# A nanobody against a RelE/ParE family toxin

A protein surface that mixes nonpolar and charged side chains poses a double problem: a binder must cover the nonpolar groups without stripping water from charges it cannot pair. The largely helical site considered here, on a type II toxin-antitoxin system RelE/ParE family toxin from Brevundimonas, was such a surface. Structures and binding changes alike were computed, not measured in the lab.

Target: MTRVIWSAGARAELKKAYDYIAVENPAAAERTVARIEAAAEFVARRNIGRIGRRRGTFEKSVIGTRYILIYTRDEGLGETRIVTVLHSSRDYGR

Starting nanobody: QVQLVESGGGLVQAGGSLRLSCAASGSSFRILSMGWYRQAPGKQRELVAVIFGKSFRIYADSVEGRSTISSDNAKNTVYLQLSSLKPEDTAVYYCNANFAGLASEDDEEVYWGQGTQVTVSS

Here is the predicted structure of the unmutated complex.
Amino acid sequence: MTRVIWSAGARAELKKAYDYIAVENPAAAERTVARIEAAAEFVARRNIGRIGRRRGTFEKSVIGTRYILIYTRDEGLGETRIVTVLHSSRDYGR
Amino acid sequence: QVQLVESGGGLVQAGGSLRLSCAASGSSFRILSMGWYRQAPGKQRELVAVIFGKSFRIYADSVEGRSTISSDNAKNTVYLQLSSLKPEDTAVYYCNANFAGLASEDDEEVYWGQGTQVTVSS
């Protein structure tokens, strides 16, 4: 079991997602962010994400949203670090 | 049935501080997020701060650096500490909570408190 740590980049991306959705539907913005946060806590308890495209990362699609968590784990420190949050329609590429 | 009870509002001098509290009581639901919005006369309700789950907080730009949202999960209570208060912070502050719905798979239940007046005088 690990503790969730949100990187500065991940915090910025999640706030951008919140603000974008909240323009039209504040309740949906809160639901989306709540689901993303819950997914982060879940992968911190059990690392069920896929090995990510970036070296050393994992990926977990967030159920009920179009977002994907990109994260790392440090078992020695007991930490799960959310590196960023991506919208699934974005280019995964290069 | 869920009730949100705000407290901690009142009259404060500019430069001062206040701590608002919001306790959720009633049925046992899982709280997804709790937070604070405010509405000044003639203006739209706007976000102040919200805490999601255990680990993520969002603050409006207008209060970032002078507000802190925190929670006591054992008491289903959220706190908003406001400091360096300005006359522009005068508003009714509303507690808001989102709960996981037990009766509907897709619906989250959203509750609002009655509001607490914060008045900042110069």

Numbering runs sequentially along each chain, not by an antibody scheme, and all mutations were in the binder. Initially, its CDR2 loop lay against target Trp6, Leu14, Tyr18, Val33 and Glu37, while framework Tyr37 and CDR3 Asn98 hydrogen-bonded to target Glu30.

## Round 1: K54L and F56I

K54L with F56I was predicted to weaken the interaction relative to the starting design, which remained the running best. In CDR2, Lys54 had touched target Glu37 and Glu41, and Phe56 had packed against target Trp6, Arg11, Leu14 and Val33. The variant had no reliable pose, so either the lost charge or the lost ring could have mattered.

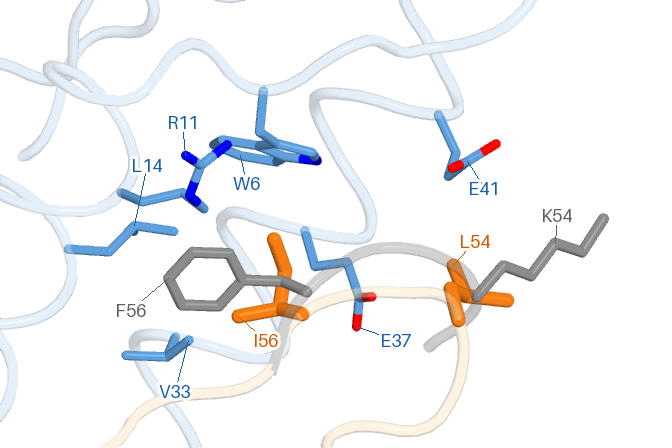
K54L and F56I near target Trp6, Leu14, Glu37 and Glu41, with old side chains gray, new ones orange and target residues blue. The close-ups each come from a single predicted structure, whose polar contacts are dashed; the text goes by what most predictions agree on, which may be fewer bonds.

## Round 2: S55G

The S55G variant's predicted affinity rose above the running best, and it was kept. Ser55 had hydrogen-bonded to target Trp6, Glu37 and Glu41. Gly55 bonded to Glu37 through its backbone, as binder Gly53 now did too, and CDR1 Ser33 gained a bond to target Glu30. Glycine's flexibility may have let the loop turn its backbone toward the carboxylate.

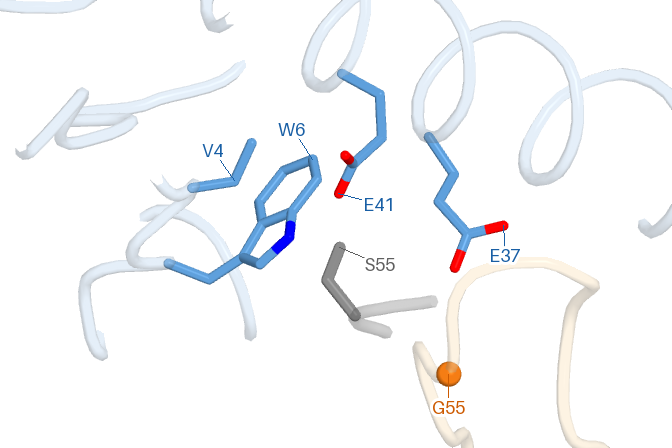
S55G beside target Trp6, Glu37 and Glu41.

## Round 3: G53S and F56Y

Computationally, the binder carrying G53S and F56Y bound more favorably than the running best and replaced it. Ser53 preserved the backbone bond to target Glu37, and Tyr56 had the same partners as phenylalanine. Nearby, binder Ile58 picked up target Lys15, while Phe52 left target Tyr18. These small shifts did not clearly explain the gain.

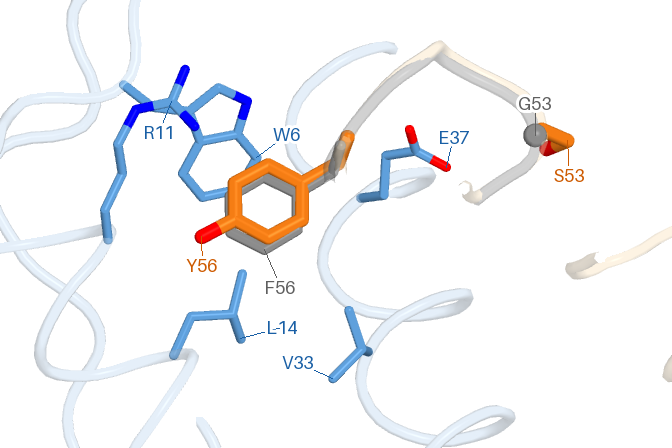
G53S and F56Y with target Trp6, Leu14, Val33 and Glu37.

## Round 4: Y56R and D106W

Relative to the running best, Y56R with D106W made the predicted interaction far weaker and was discarded. No dependable pose emerged. CDR3 Asp106 had only grazed target Arg31, whereas Tyr56 had covered a largely nonpolar patch. A charge there, near target Arg11, was a plausible but unproven cause.

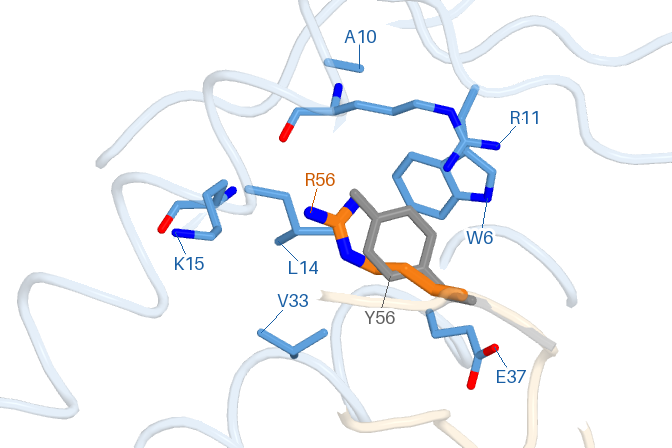
Y56R overlaid on the earlier pose, near target Trp6, Arg11 and Leu14.

## Round 5: V50A, S53Y and N98V

With V50A, S53Y and N98V, predicted affinity sank far below the running best, and the variant was dropped. Its placement was uncertain. Binder Val50 had scarcely reached target Glu30, but Asn98 had hydrogen-bonded to it, which valine's side chain cannot do. Tyr53 might also have crowded the loop around target Glu37.

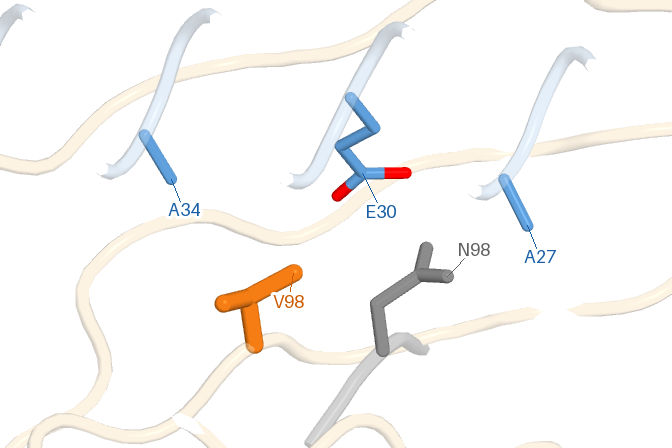
N98V with target Ala27, Glu30 and Ala34.

## Round 6: S33R, Y56W and D106E

The binder carrying S33R, Y56W and D106E was computed to bind much less favorably than the running best and was set aside. It found no convincing pose. Arginine replaced the small serine bonded to target Glu30, and tryptophan enlarged the ring against target Leu14, so crowding was possible at both. The peripheral position 106 kept its charge.

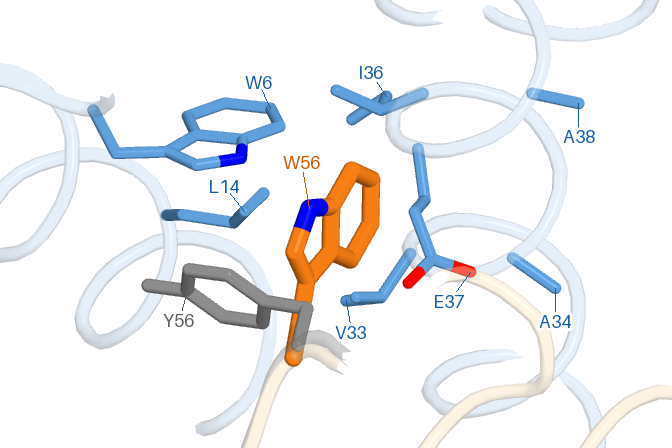
Y56W superposed on the earlier pose, among target Trp6, Leu14, Val33 and Glu37.

## Round 7: F52S, Y56G and V110L

F52S, Y56G and V110L together greatly weakened the modelled interaction, leaving the running best unchanged. Binder Phe52 had rested on target Glu30, Val33 and Ala34, while CDR3 Val110 had only brushed target Ala27. Removing both CDR2 rings probably cost too much nonpolar surface, though no trustworthy pose was available to show it.

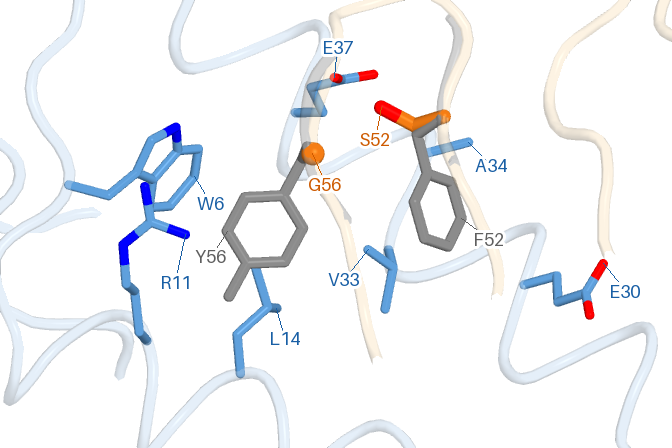
F52S and Y56G placed on the earlier pose, facing target Trp6, Leu14, Val33 and Ala34.

## Round 8: N96K, N98Y and V110L

With N96K, N98Y and V110L, all in CDR3, expected affinity climbed above the running best, and all three were carried forward. Asn96 had hardly touched target Glu30, but Lys96 formed a salt bridge with it. Tyr98 traded a hydrogen bond for packing against target Ala27, Glu30 and Arg31, and Leu110 reached Pro26 as well as Ala27. Binder Val50 and Phe52 gained contact with target Tyr18. Together, these changes apparently outweighed the loss of binder Tyr37's bond to Glu30.

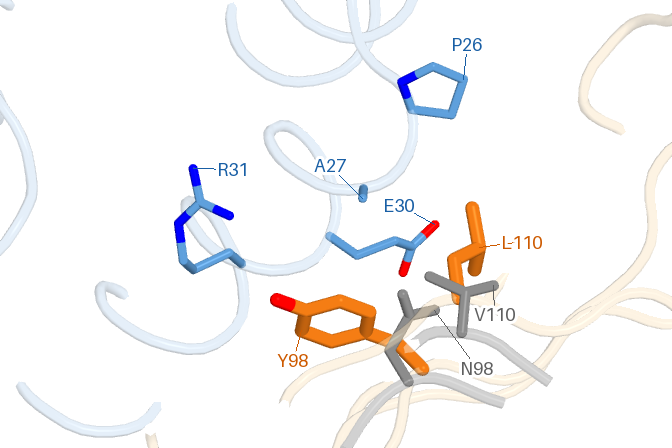
N98Y and V110L against target Pro26, Ala27, Glu30 and Arg31.

## Round 9: S33T, V50Y and Y56W

Computationally, the binder with S33T, V50Y and Y56W bound far less well than the running best and was rejected. No pose could be assigned with confidence. Each mutation enlarged a contacting side chain: Ser33 at target Glu30, Val50 at Tyr18 and Tyr56 at Leu14. Any might have exceeded the available room.

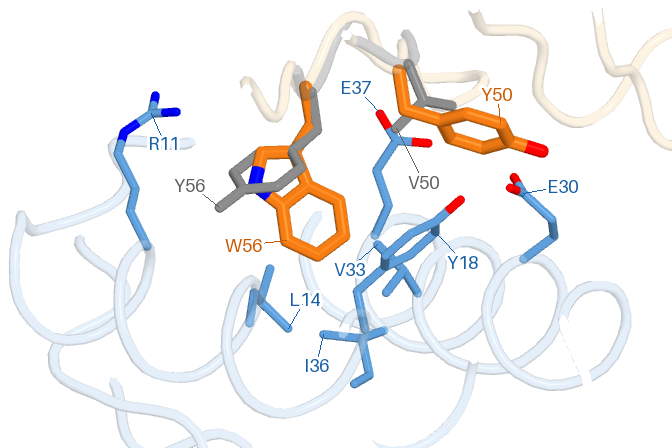
V50Y and Y56W overlaid on the earlier pose, near target Leu14, Tyr18 and Val33.

## Round 10: Y56W

Relative to the running best, Y56W alone made the predicted interaction much weaker and was not kept. Tryptophan retained target Arg11 and reached Lys15, but lost Trp6, Leu14 and Glu37. The backbone bonds from binder positions 53, 55 and 56 to Glu37 vanished. The indole seemed too bulky to sit there without displacing the loop, which could also account for rounds 6 and 9.

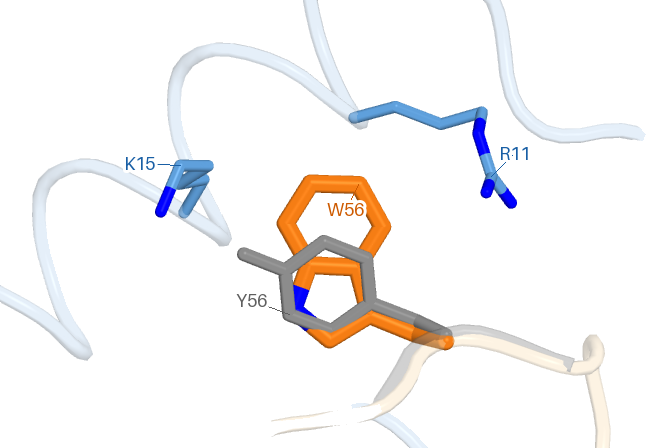
Y56W beside target Arg11 and Lys15, with the old binder laid onto the new pose.

## Round 11: Y56L, K96N and F99V

The predicted affinity of the Y56L, K96N and F99V variant exceeded the running best, and it took over. Leu56 gave up target Arg11 but still packed against Trp6, Leu14 and Glu37, keeping its backbone bond. Binder Ile58 and Tyr59 gained contacts with target Lys15. Restoring Asn96 removed the salt bridge to Glu30, which was evidently dispensable here, and CDR3 position 99 made no lasting contact before or after. Leucine may have let CDR2 settle better, but its effect was not isolated.

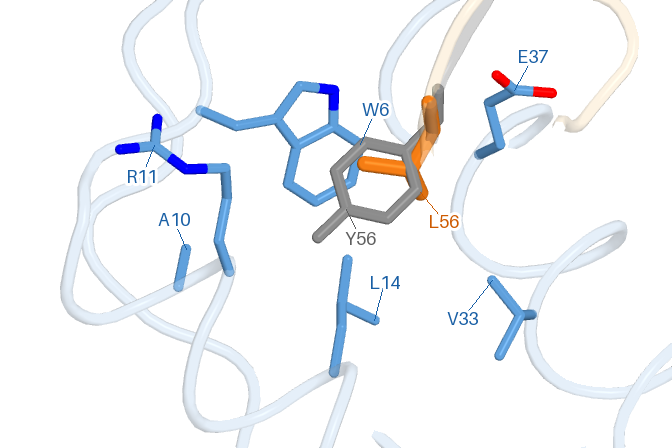
Y56L among target Trp6, Leu14 and Glu37.

## Round 12: L56G, Y59E and Y98F

The binder carrying L56G, Y59E and Y98F bound less favorably in the model than the running best, which stood. Gly56 kept its backbone bond to target Glu37 but lost all packing, and binder positions 53 and 55 let go of Glu37. Glu59 retained the backbone bond to target Lys15, while Phe98 lost target Ala27. The side chain at 56 may thus have braced the loop.

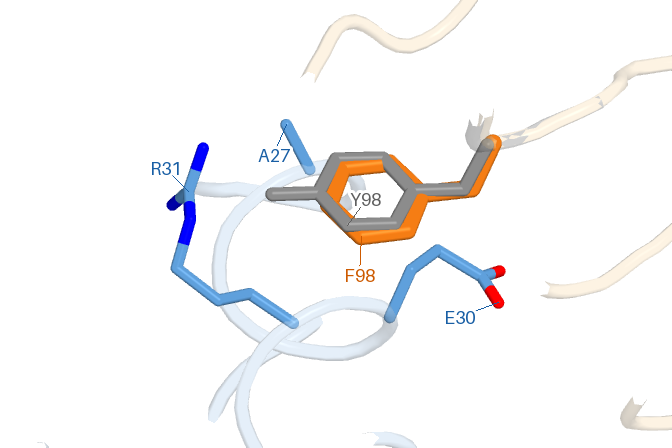
Y98F with target Ala27, Glu30 and Arg31.

## Round 13: S33D, Y59F and L110I

S33D, Y59F and L110I sharply weakened the predicted interaction relative to the running best and were abandoned. The pose was unresolved. Aspartate replaced a hydrogen-bond partner of target Glu30 with a like charge, suggesting repulsion. The other mutations, at contacts with target Lys15 and Pro26, were chemically milder.

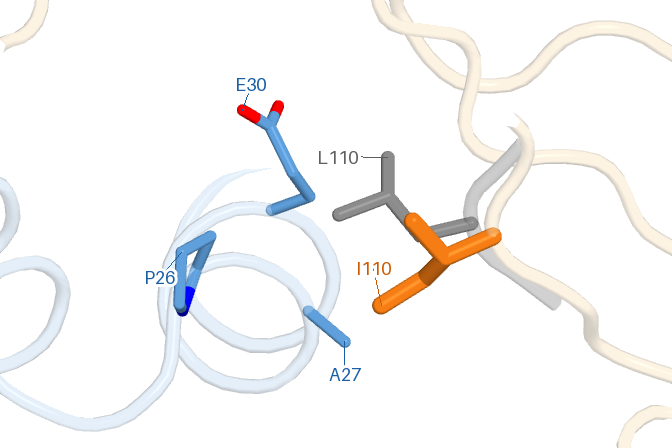
L110I placed on the earlier pose, near target Pro26, Ala27 and Glu30.

## Round 14: F52E and Y59S

The F52E and Y59S variant's computed affinity fell far below the running best, and it went no further. It lacked a credible pose. Binder Phe52 had covered target Tyr18, Glu30, Val33 and Ala34, an unpromising setting for a carboxylate. Tyr59 had bonded to target Lys15 through its backbone, which serine could in principle also do.

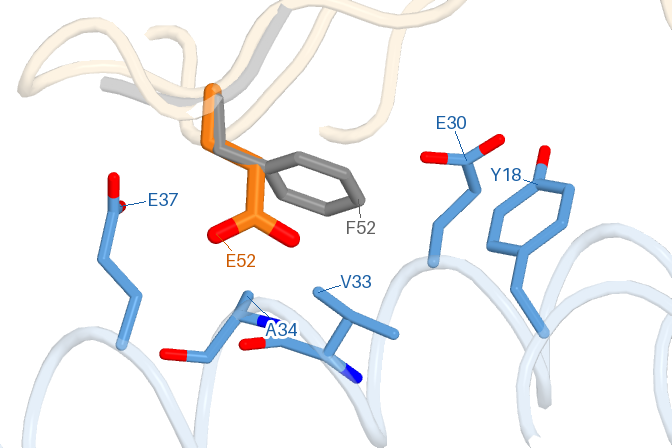
F52E superposed on the earlier pose, among target Tyr18, Glu30, Val33 and Ala34.

## Round 15: L32V and S33E

Computationally, the binder carrying L32V and S33E bound much more poorly than the running best and was discarded. Again no firm pose emerged. CDR1 Leu32 had only skimmed target Ala34, making an acid beside target Glu30 the likelier cause. Every replacement of binder Ser33 was larger and fared badly, though none was tested alone.

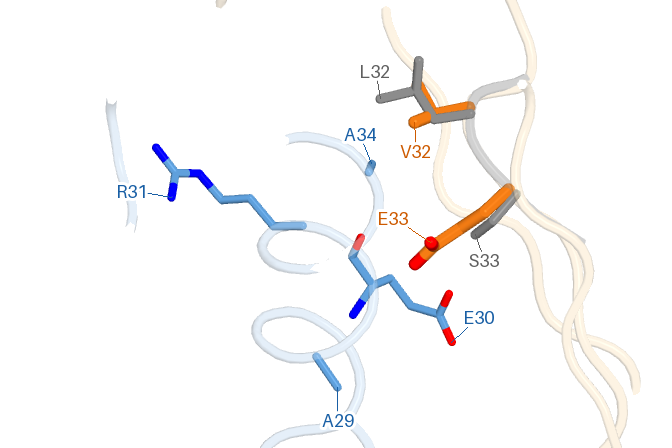
L32V and S33E overlaid on the earlier pose, near target Glu30 and Ala34.

## Round 16: I58V, Y59V and L110D

Relative to the running best, I58V, Y59V and L110D made the predicted interaction far weaker and were not retained. The shorter Val58 kept target Lys15 and Tyr18 but lost Val33, while Val59 preserved its backbone bond. Asp110 lost target Pro26 and brought a negative charge near Glu30, and binder Ser33 no longer bonded to that glutamate. Lost packing and repulsion probably both contributed.

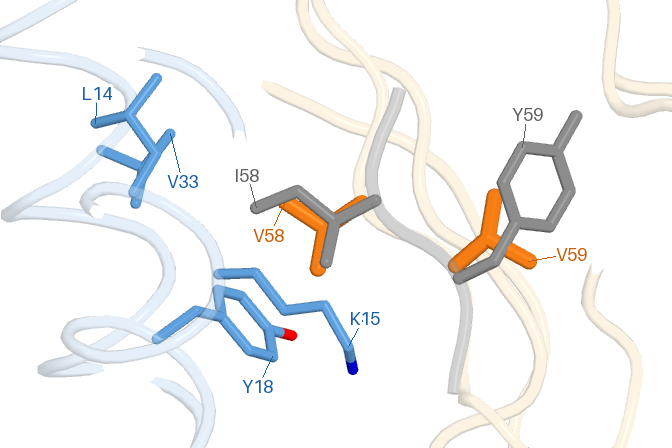
I58V and Y59V with target Leu14, Lys15, Tyr18 and Val33.

## The final design

The round 11 design was the best overall, with a confidently modelled interface and far stronger predicted binding than the start. Its net mutations were G53S, S55G, F56L, N98Y, F99V and V110L.

Final nanobody: QVQLVESGGGLVQAGGSLRLSCAASGSSFRILSMGWYRQAPGKQRELVAVIFSKGLRIYADSVEGRSTISSDNAKNTVYLQLSSLKPEDTAVYYCNAYVAGLASEDDEELYWGQGTQVTVSS

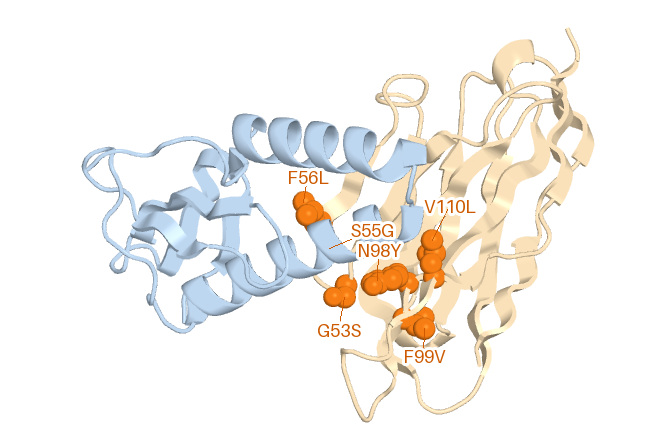
The final complex, with the target pale blue, the binder pale orange and side chains that differ from the start as orange spheres.

## What this target wants from a binder

The predictions favored a CDR2 loop whose backbone, from positions 53 to 56, hydrogen-bonded to target Glu37, helped by glycine at 55. Position 56 suited a medium-sized hydrophobic side chain against target Trp6 and Leu14: leucine, tyrosine and phenylalanine all served, whereas tryptophan was strongly disfavored.

The favored design also covered target Tyr18 and Val33 with Phe52 and Ile58, and Ala27 with Tyr98 and Leu110. Small, neutral Ser33 bonded to target Glu30, and at the edges binder Asp61 and Glu108 formed salt bridges with target Lys15 and Arg35.

The predictions argued against acids near target Glu30, at binder positions 33, 52 or 110, and against stripping nonpolar side chains from CDR2. Only S55G and Y56W were tested singly, so the other preferences remain inferences from combined mutations.